A tryptophan in a surface loop is the landmark of this site on a bacterial lectin, with tyrosines, charged side chains and a stretch of β-strands making up much of the surrounding surface. The binder is a 66-residue miniprotein that meets it with two helices. All structures here are modelled, and every effect on binding is a computed judgment of the interface, not a measurement.

Target sequence: MNNVSSWSGKVYTDNPLGTSTEIEVQAGQYLTVLAKGWAKYGKEEYAIISPQGRIPRYSTDLRLSKSSLLVVINDIFQPVEGYLYKWLVPVSGVVKIVFSDNPDMYTDNTGFFDVEIYIED

Starting binder: QAVSAAEIERRVEMYSALSEATRTIYRRYRRANAGDDGDDDNRMSESQVRRLFDEAERELERRYLN

In silico complex, binder last:
């Protein structure tokens, strides 16, 4: 049986509870997550972030910082670094997508990412 | 419309390429806006960065979805 469940939606960066897809996955399925766009995590011009990372803080550090976008299933937190391809789901549960930030930093966040999810057996 | 495994793979390839484009855009932004240089004439604005993201996304969609 070749079932592909899918979801797409906007994941807002000012929501500490994240976005529930309402899709339940089973342990042993494969999850693909694709995310694009950009958002602000502060009012400074350099405070730009995407699912692929954020602008380096220092001019001499050209490596991207890690993404703050997470897939959350129950107690499992899996980073999404722009995309996640056929990740073997370790537990059953409802899939949430969360923009992770310090609890008191969400008020400076604006914007959203466009996220697509595919589940395969 | 049903989404095939092959279509998922093509979309993943596009998003992988978007990650590389994002690194390039961020390096350009950081180089242009480095505080040590202090050259306001060459600074990139937030709207210029957004435009570069939009252009990269459209270019990759043409490449991978056509």
């Amino acid at each position: 049986m070749n079932n592909v469940s899918s979801w797409s939606g906007k994941v807002y960066t000012d929501n500490p509870l994240g976005t529930s897809t309402e899709i339940e996955v089973q342990a042993g399925q494969y999850l693909t997550v694709l995310a694009k766009g950009w958002a602000k995590y502060g009012k400074e011009e350099y405070a730009i972030i995407s699912p692929q990372g954020r602008i380096p803080r220092y001019s001499t550090d050209l490596r991207l910082s890690k993404s703050s976008l997470l897939v959350v299933i129950n107690d499992i937190f899996q980073p999404v670094e722009g995309y996640l391809y056929k990740w073997l789901v370790p537990v059953s549960g409802v899939v949430k997508i969360v923009f992770s930030d310090n609890p008191d930093m969400y008020t400076d966040n604006t914007g959203f990412f466009d996220v697509e999810i595919y589940i395969e057996d | 419309q049903a989404v095939s495994a092959a279509e998922i793979e093509r979309r993943v390839e596009m998003y992988s390429a978007l990650s590389e484009a994002t690194r390039t855009i961020y390096r350009r932004y950081r180089r242009a806006n480095a505080g040590d240089d202090g050259d306001d004439d060459n600074r990139m604005s937030e709207s210029q960065v957004r435009r570069l993201f939009d252009e990269a996304e459209r270019e990759l969609e043409r490449r991978y979805l056509n």

Helix 1 of the binder runs from the target's strands, around Glu116 and Tyr118, to its loops, around Ile55. Helix 2 lies against target Trp38 and Lys40. Each candidate makes substitutions in the running best, initially the starting binder, and is compared with it.

What happens with S16N/R50G, one substitution in each helix?

Prediction: The calculation is indifferent, and the starting binder stays. Binder Asn16 rests against target Tyr83 as serine did and adds a hydrogen bond, while Gly50 gives up most of arginine's contact with target Trp38. The changes may offset each other, or both may matter little.

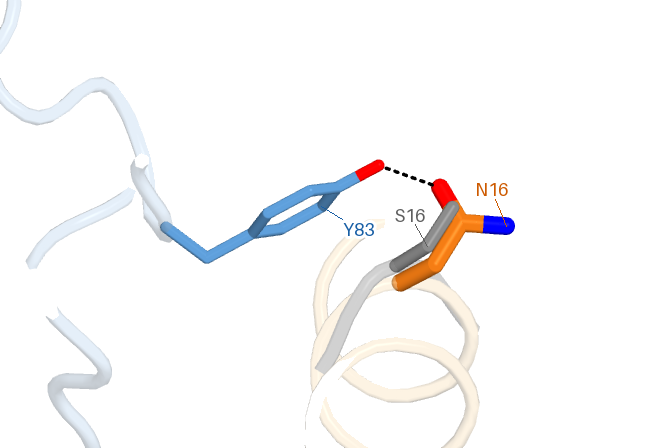
S16N beside target Tyr83, with the old side chain gray, the new one orange and target residues blue. Throughout, dashed lines are the polar contacts of just the one model drawn; the text counts only contacts that most of the models share.

How does R11Y/N33M/A34E fare, along helix 1 and the loop after it?

Prediction: It is disfavored by the calculation. Binder Tyr11 lies against target Leu34 and Tyr118 but cannot replace arginine's salt bridge to Glu116, and binder Tyr15 loses its hydrogen bond to that glutamate too. Positions 33 and 34 hardly reach the target, making position 11 the likelier cause.

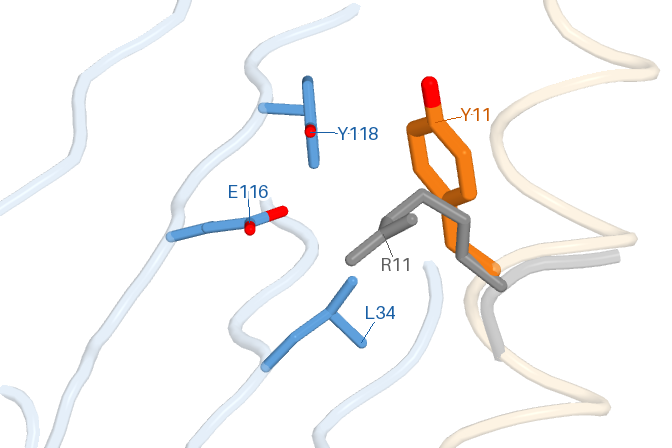
R11Y with target Leu34, Glu116 and Tyr118.

What do two aspartates in helix 1, E9D/Y15D, do?

Prediction: The calculation strongly disfavors them. Binder Glu9 only grazes target Tyr85, whereas Tyr15 covers target Leu34, Ala35, Lys36 and Tyr83 and hydrogen-bonds to Glu116. The candidate cannot be placed reliably, so its contacts are unknown. Plausibly, Asp15 both removes the ring's packing and brings a negative charge toward the glutamate.

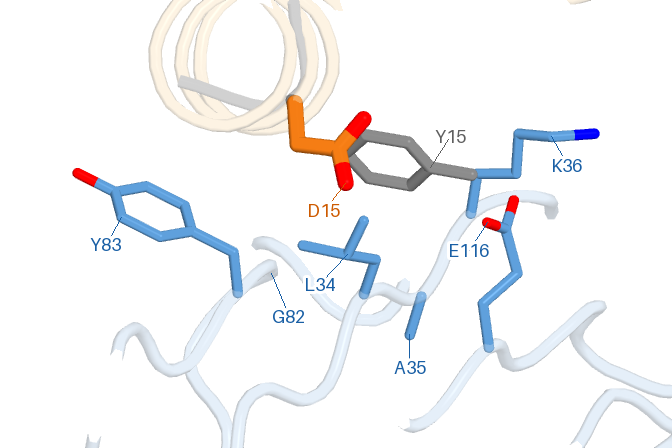
Y15D laid onto the earlier pose, near target Leu34, Lys36, Tyr83 and Glu116.

Suppose three arginines are replaced, as in R27F/R30Q/R50H?

Prediction: The candidate is neither favored nor disfavored. Binder Gln30 trades contact with target Ile55 for a hydrogen bond to the Pro56 backbone, His50 still leans on target Trp38, and Phe27 just brushes target Leu62. In this pose, these positive charges appear dispensable.

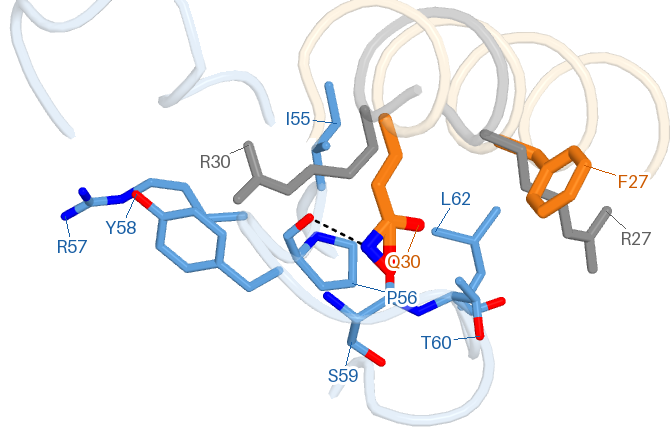
R30Q and R27F by target Ile55, Pro56, Ser59 and Leu62.

Where does S16D/E46D/R50N leave the design?

Prediction: This combination is disfavored. Binder Asp16 still meets target Tyr83, Asp46 keeps the salt bridge to target Lys40, and Asn50 hydrogen-bonds to target Trp38. The cost may lie elsewhere in helix 1, where Tyr15 leaves target Tyr83, Thr22 leaves target Gln52, and Tyr26 loses its bond to the backbone of target Ser50.

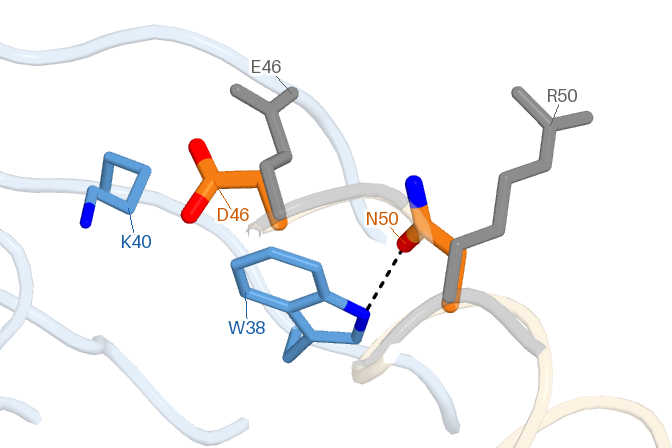
E46D and R50N with target Trp38 and Lys40, the old binder laid onto the new pose.

What if helix 1 gains one ring and loses another, with R11W/Y29A?

Prediction: The calculation disfavors the exchange. Binder Trp11 settles on target Leu34 and Tyr118, and again positions 11 and 15 lose their polar links to target Glu116. Binder Ala29 also forfeits tyrosine's packing and its hydrogen bonds to the target backbone at Glu45 and Tyr46. Either substitution could be responsible.

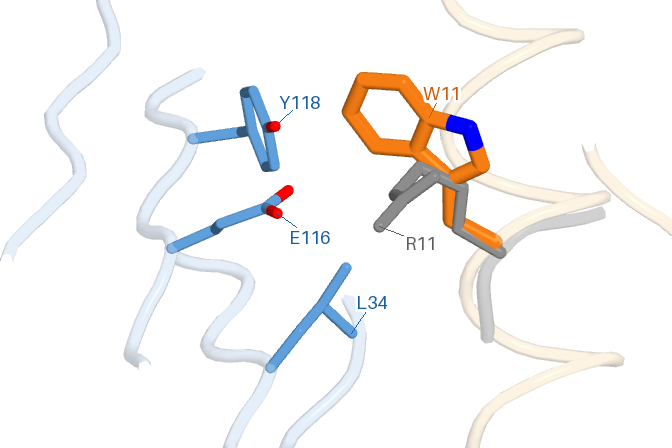
R11W among target Leu34, Glu116 and Tyr118.

How does S16F/Y26D, also in helix 1, compare?

Prediction: It comes out disfavored. Binder Phe16 keeps contact with target Tyr83, although Tyr15 loses it. Binder Tyr26 reaches into a target loop, hydrogen-bonding to Ser50 and Gly53 and lying against Ile55, but Asp26 makes no lasting contact. Aspartate is probably too short to span that distance.

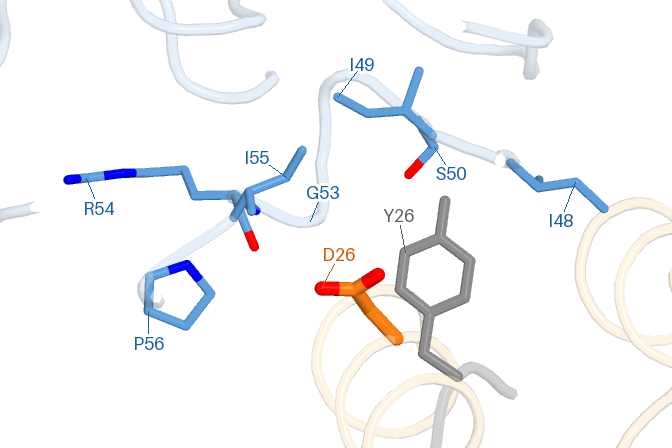
Y26D facing target Ser50, Gly53, Arg54 and Ile55.

What comes of E46K/V49I, which reverses a charge on helix 2?

Prediction: The calculation has no clear preference. Binder Lys46 loses the salt bridge to target Lys40 but still lies against it and Trp38, and its backbone bonds to target Glu45. Binder Ile49 meets target Ile48 as valine did. This salt bridge therefore seems replaceable.

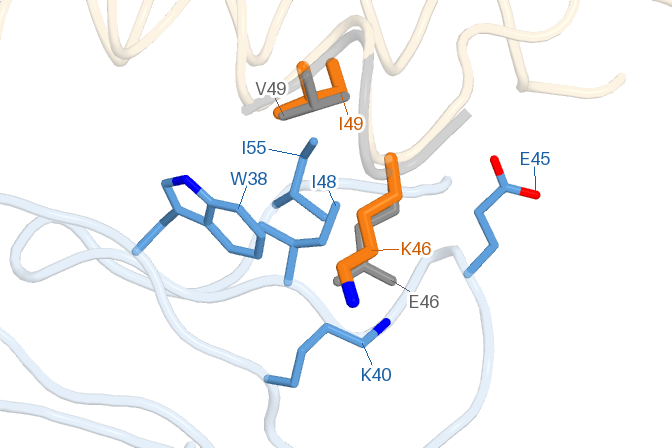
E46K and V49I with target Trp38, Lys40, Glu45 and Ile48.

Does V12M/Y29L, in helix 1, shift the balance?

Prediction: It comes out about level with the running best. Binder Met12 covers target Tyr83 and Tyr85 like valine before it. Leu29 drops tyrosine's hydrogen bonds but stays against target Ile55, suggesting that a sizeable nonpolar side chain may be enough there.

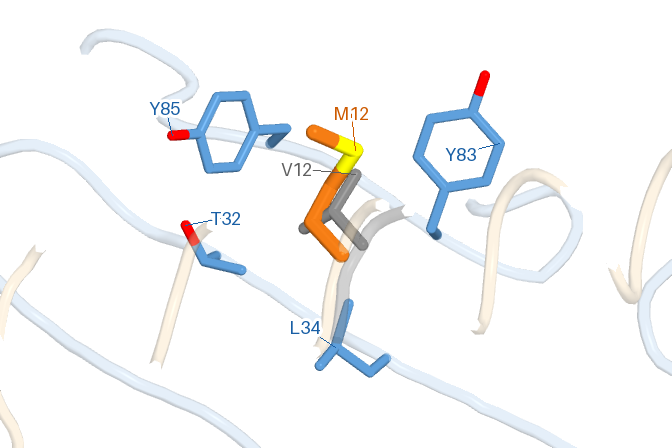
V12M near target Thr32, Leu34, Tyr83 and Tyr85.

What happens when two serines in helix 1 become charged, in S16R/S19D?

Prediction: The pair is favored by the calculation and becomes the running best. Binder Ser19 scarcely reaches the target, whereas Asp19 hydrogen-bonds to target Gln52 and fits against it and Tyr83. Binder Arg16 stays on target Tyr83, and binder Arg23 gains a salt bridge to target Glu81. The contacts point toward Asp19, though this candidate cannot separate the two substitutions.

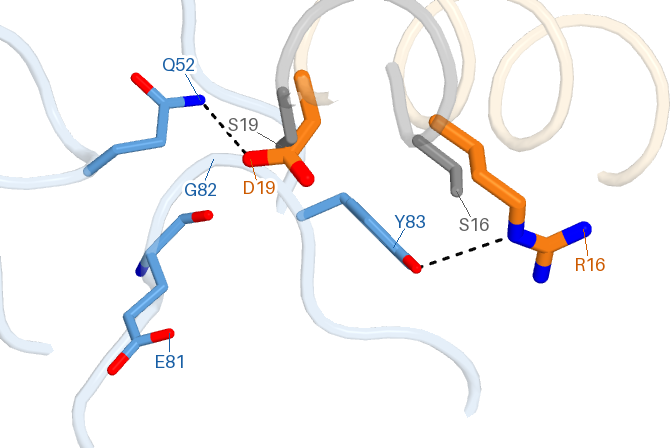
S19D and S16R with target Gln52, Glu81 and Tyr83.

With S16R/S19D carried forward, what is the effect of I8W/S47N?

Prediction: Little changes in the calculation. Near the start of helix 1, Trp8 keeps isoleucine's contacts with target Tyr118 and Glu120 and spreads onto Val4, Thr32, Tyr85 and Lys86. Binder Asn47 stays clear of the target, and Arg23 loses its salt bridge. Touching more surface does not necessarily improve predicted binding.

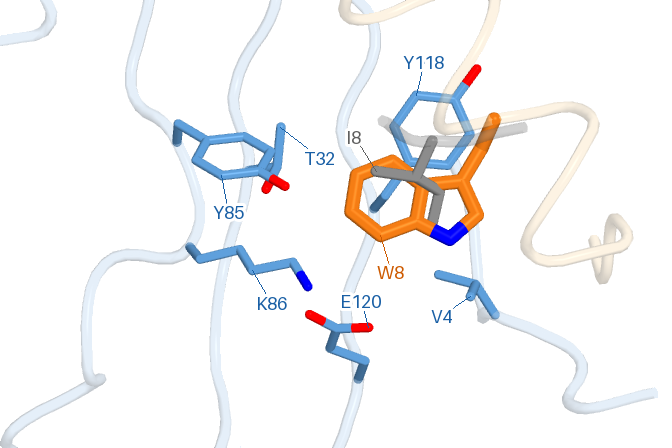
I8W among target Val4, Thr32, Tyr85, Lys86, Tyr118 and Glu120.

And Q1M/E46Q, at the amino terminus and in helix 2?

Prediction: Neither design is favored over the other. Binder Met1 loses glutamine's hydrogen bond to target Ser6, while Gln46 replaces the salt bridge to target Lys40 with a hydrogen bond and keeps its packing. Again, position 46 does not seem to need a negative charge.

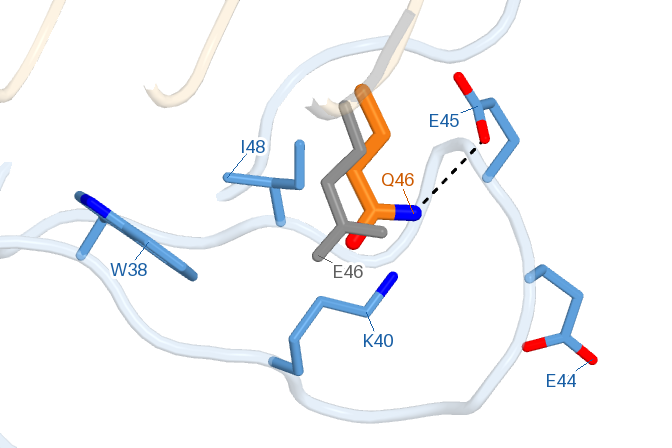
E46Q beside target Lys40, Glu45 and Ile48.

How does helix 1 respond to V12T/L18H/R23L?

Prediction: The calculation disfavors this set. Binder Thr12 preserves valine's contacts, but His18 largely withdraws from target Lys36. Binder Leu23 still touches target Gln52 while losing the salt bridge to Glu81. That loss may contribute, although I8W/S47N loses the same bridge without a clear penalty.

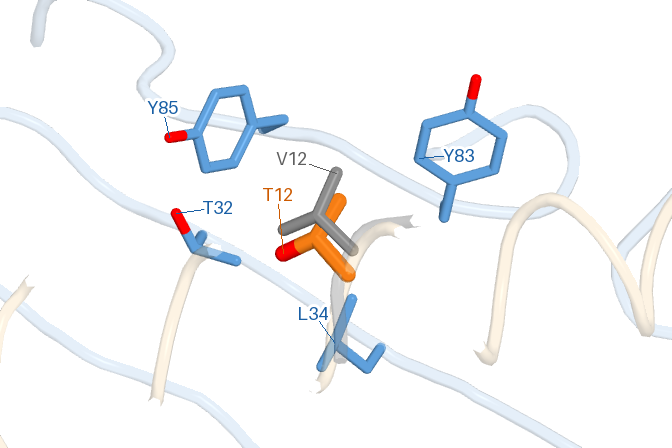
V12T with target Leu34, Tyr83 and Tyr85.

What follows from trimming a hydroxyl and a methylene, in Y26F/E57D?

Prediction: The trimmed candidate is disfavored. On helix 2, Asp57 retains the salt bridge to target Lys36. Binder Phe26 still lies in the target loop but cannot hydrogen-bond to Ser50 or Gly53, and binder Asp19, Thr22 and Arg23 also shed contacts. A polar tip at position 26 seems to matter.

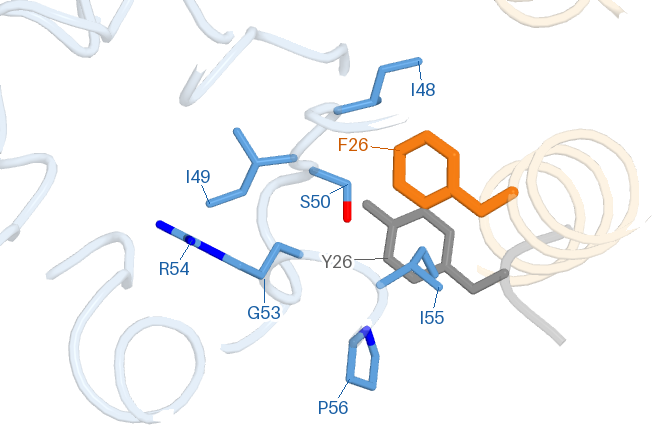
Y26F near target Ile48, Ser50, Gly53 and Ile55.

What about A34Q/F53S, in the connecting loop and helix 2?

Prediction: The calculation favors it, and both substitutions join the running best. The backbone of binder Gln34 hydrogen-bonds to target Arg57, and Ser53 adds a hydrogen bond to target Trp38. Binder Thr22 and Tyr26 now touch that tryptophan too, perhaps because the smaller serine leaves room. Tyr26 exchanges its bonds to target Ser50 and Gly53 for one to the Ile48 backbone. Neither substitution can be credited alone.

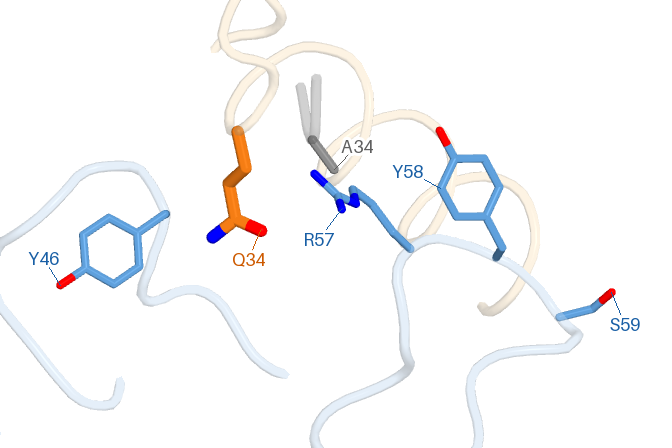
A34Q by target Tyr46, Arg57, Tyr58 and Ser59.

On this background, how does S4T/R11Q/R27Q do?

Prediction: It is disfavored relative to the running best. Binder position 4 stays off the target. Gln11 hydrogen-bonds to target Glu116 but lacks the charge for a salt bridge. Binder Arg27 by now rests on target Ile55, Arg57 and Tyr58, and Gln27 abandons them. Losing either arginine could explain the result.

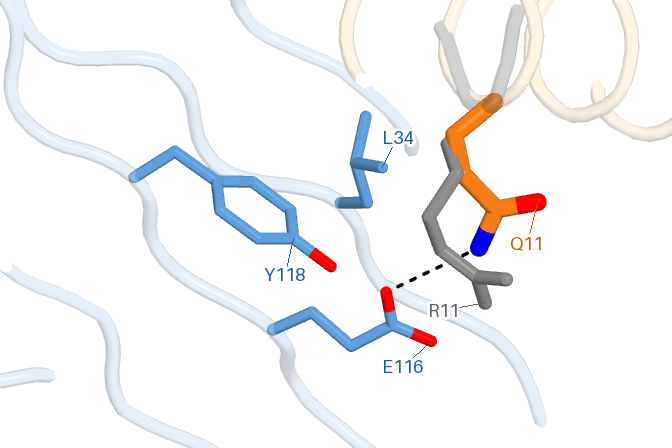
R11Q with target Leu34, Glu116 and Tyr118.

What if position 16 returns to serine, as part of E9D/R16S/D40A?

Prediction: The calculation rates the two about equally, so the running best stands. Binder Ser16 touches and hydrogen-bonds to target Tyr83 as arginine does, Asp9 bonds to target Tyr85, and loop position 40 remains away from the interface. This supports the inference that Asp19 drives the earlier gain.

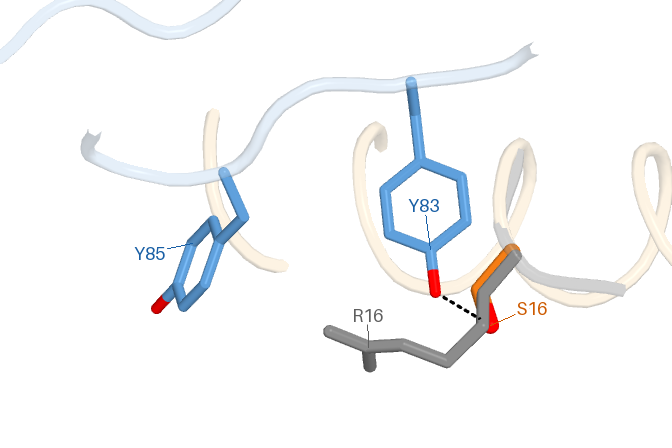
R16S beside target Tyr83 and Tyr85.

Where does V3M/R23T/R27D land?

Prediction: The running best is favored over this candidate. Binder Met3 keeps valine's place on target Tyr118, but both helix 1 positions disengage. Thr23 loses target Gln52, Ile55 and the Glu81 salt bridge, and Asp27 loses target Ile55, Arg57 and Tyr58. The shorter side chains probably lack the reach this pose requires.

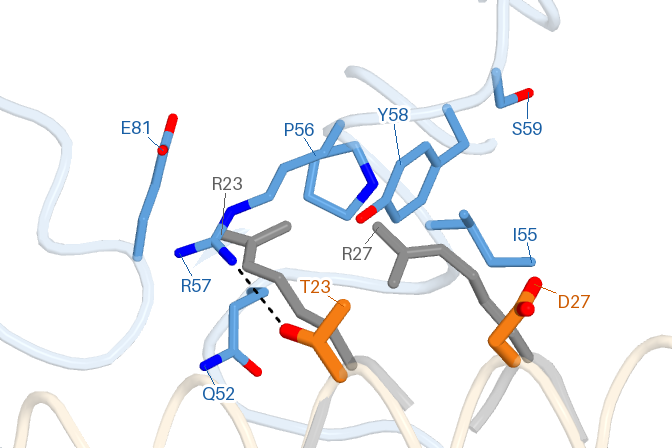
R23T and R27D with target Gln52, Ile55, Arg57, Tyr58 and Glu81.

What is the effect of Y26Q/R30F/Q48E, spread over both helices?

Prediction: Favored by the calculation, it becomes the running best. Binder Gln26 stays against target Trp38 and Ile55 and hydrogen-bonds to Ser50 and the Gly53 backbone, so a ring appears unnecessary there. Binder Phe30 gives up arginine's bond to the target Ile55 backbone but lies across Pro56, Arg57, Tyr58, Ser59 and Leu62. Binder Glu48 makes no stable contact, so the gain probably comes from position 26, position 30 or both.

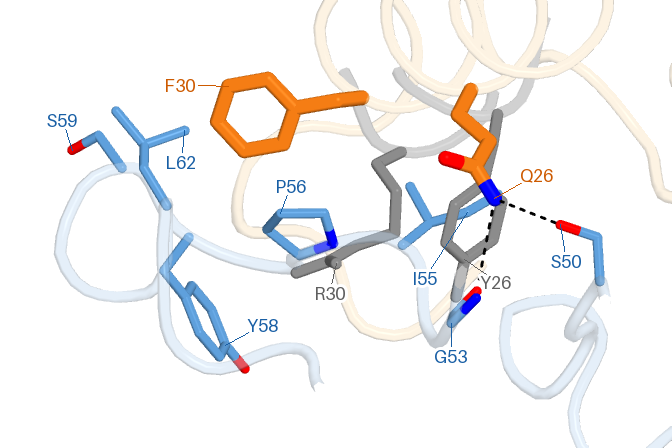
Y26Q and R30F among target Ser50, Gly53, Ile55, Pro56, Tyr58 and Leu62.

The best design overall carries S16R/S19D/Y26Q/R30F/A34Q/Q48E/F53S. The calculation strongly favors it over the starting binder and models its interface with confidence.

Final binder: QAVSAAEIERRVEMYRALDEATRTIQRRYFRANQGDDGDDDNRMSESEVRRLSDEAERELERRYLN

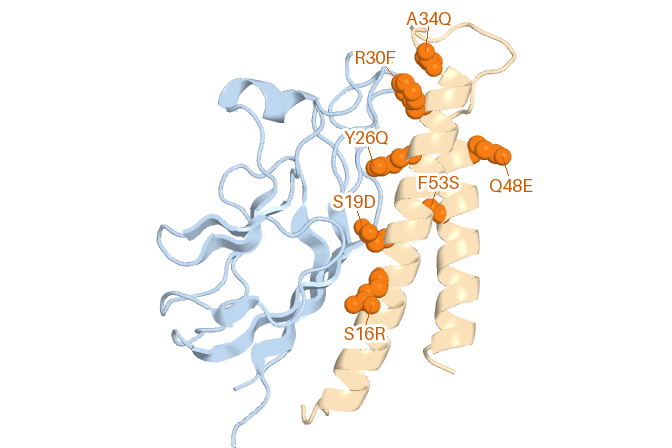
The final complex, with the target pale blue, the binder pale orange and side chains that differ from the start as orange spheres.

What, then, does this target want from a binder? On its strands, the predictions favor binder Arg11 paired with target Glu116, and binder Tyr15 bonding to the same glutamate while covering Leu34 through Lys36. Midway along helix 1, they favor Asp19 against target Gln52 and Tyr83, and a long, positive Arg23 reaching target Glu81.

Among the target's loops, the favored designs give binder position 26 both reach and a hydrogen-bonding tip, as in glutamine or tyrosine. They keep Arg27 and a bulky residue at 29, and the best spreads Phe30 over the target loop from Pro56 to Leu62. Target Trp38 is surrounded by both helices, with a small, polar Ser53 from the binder bonding to it, while binder Glu57 pairs with target Lys36.

The predictions argue against removing the charge at binder position 11, placing aspartate at 15 or 26, leaving 26 without a polar group, or shortening 23 and 27 once they engage the target. They are more permissive at binder positions 8, 46 and 49. Since every candidate combines substitutions, each of these single-position preferences remains an inference.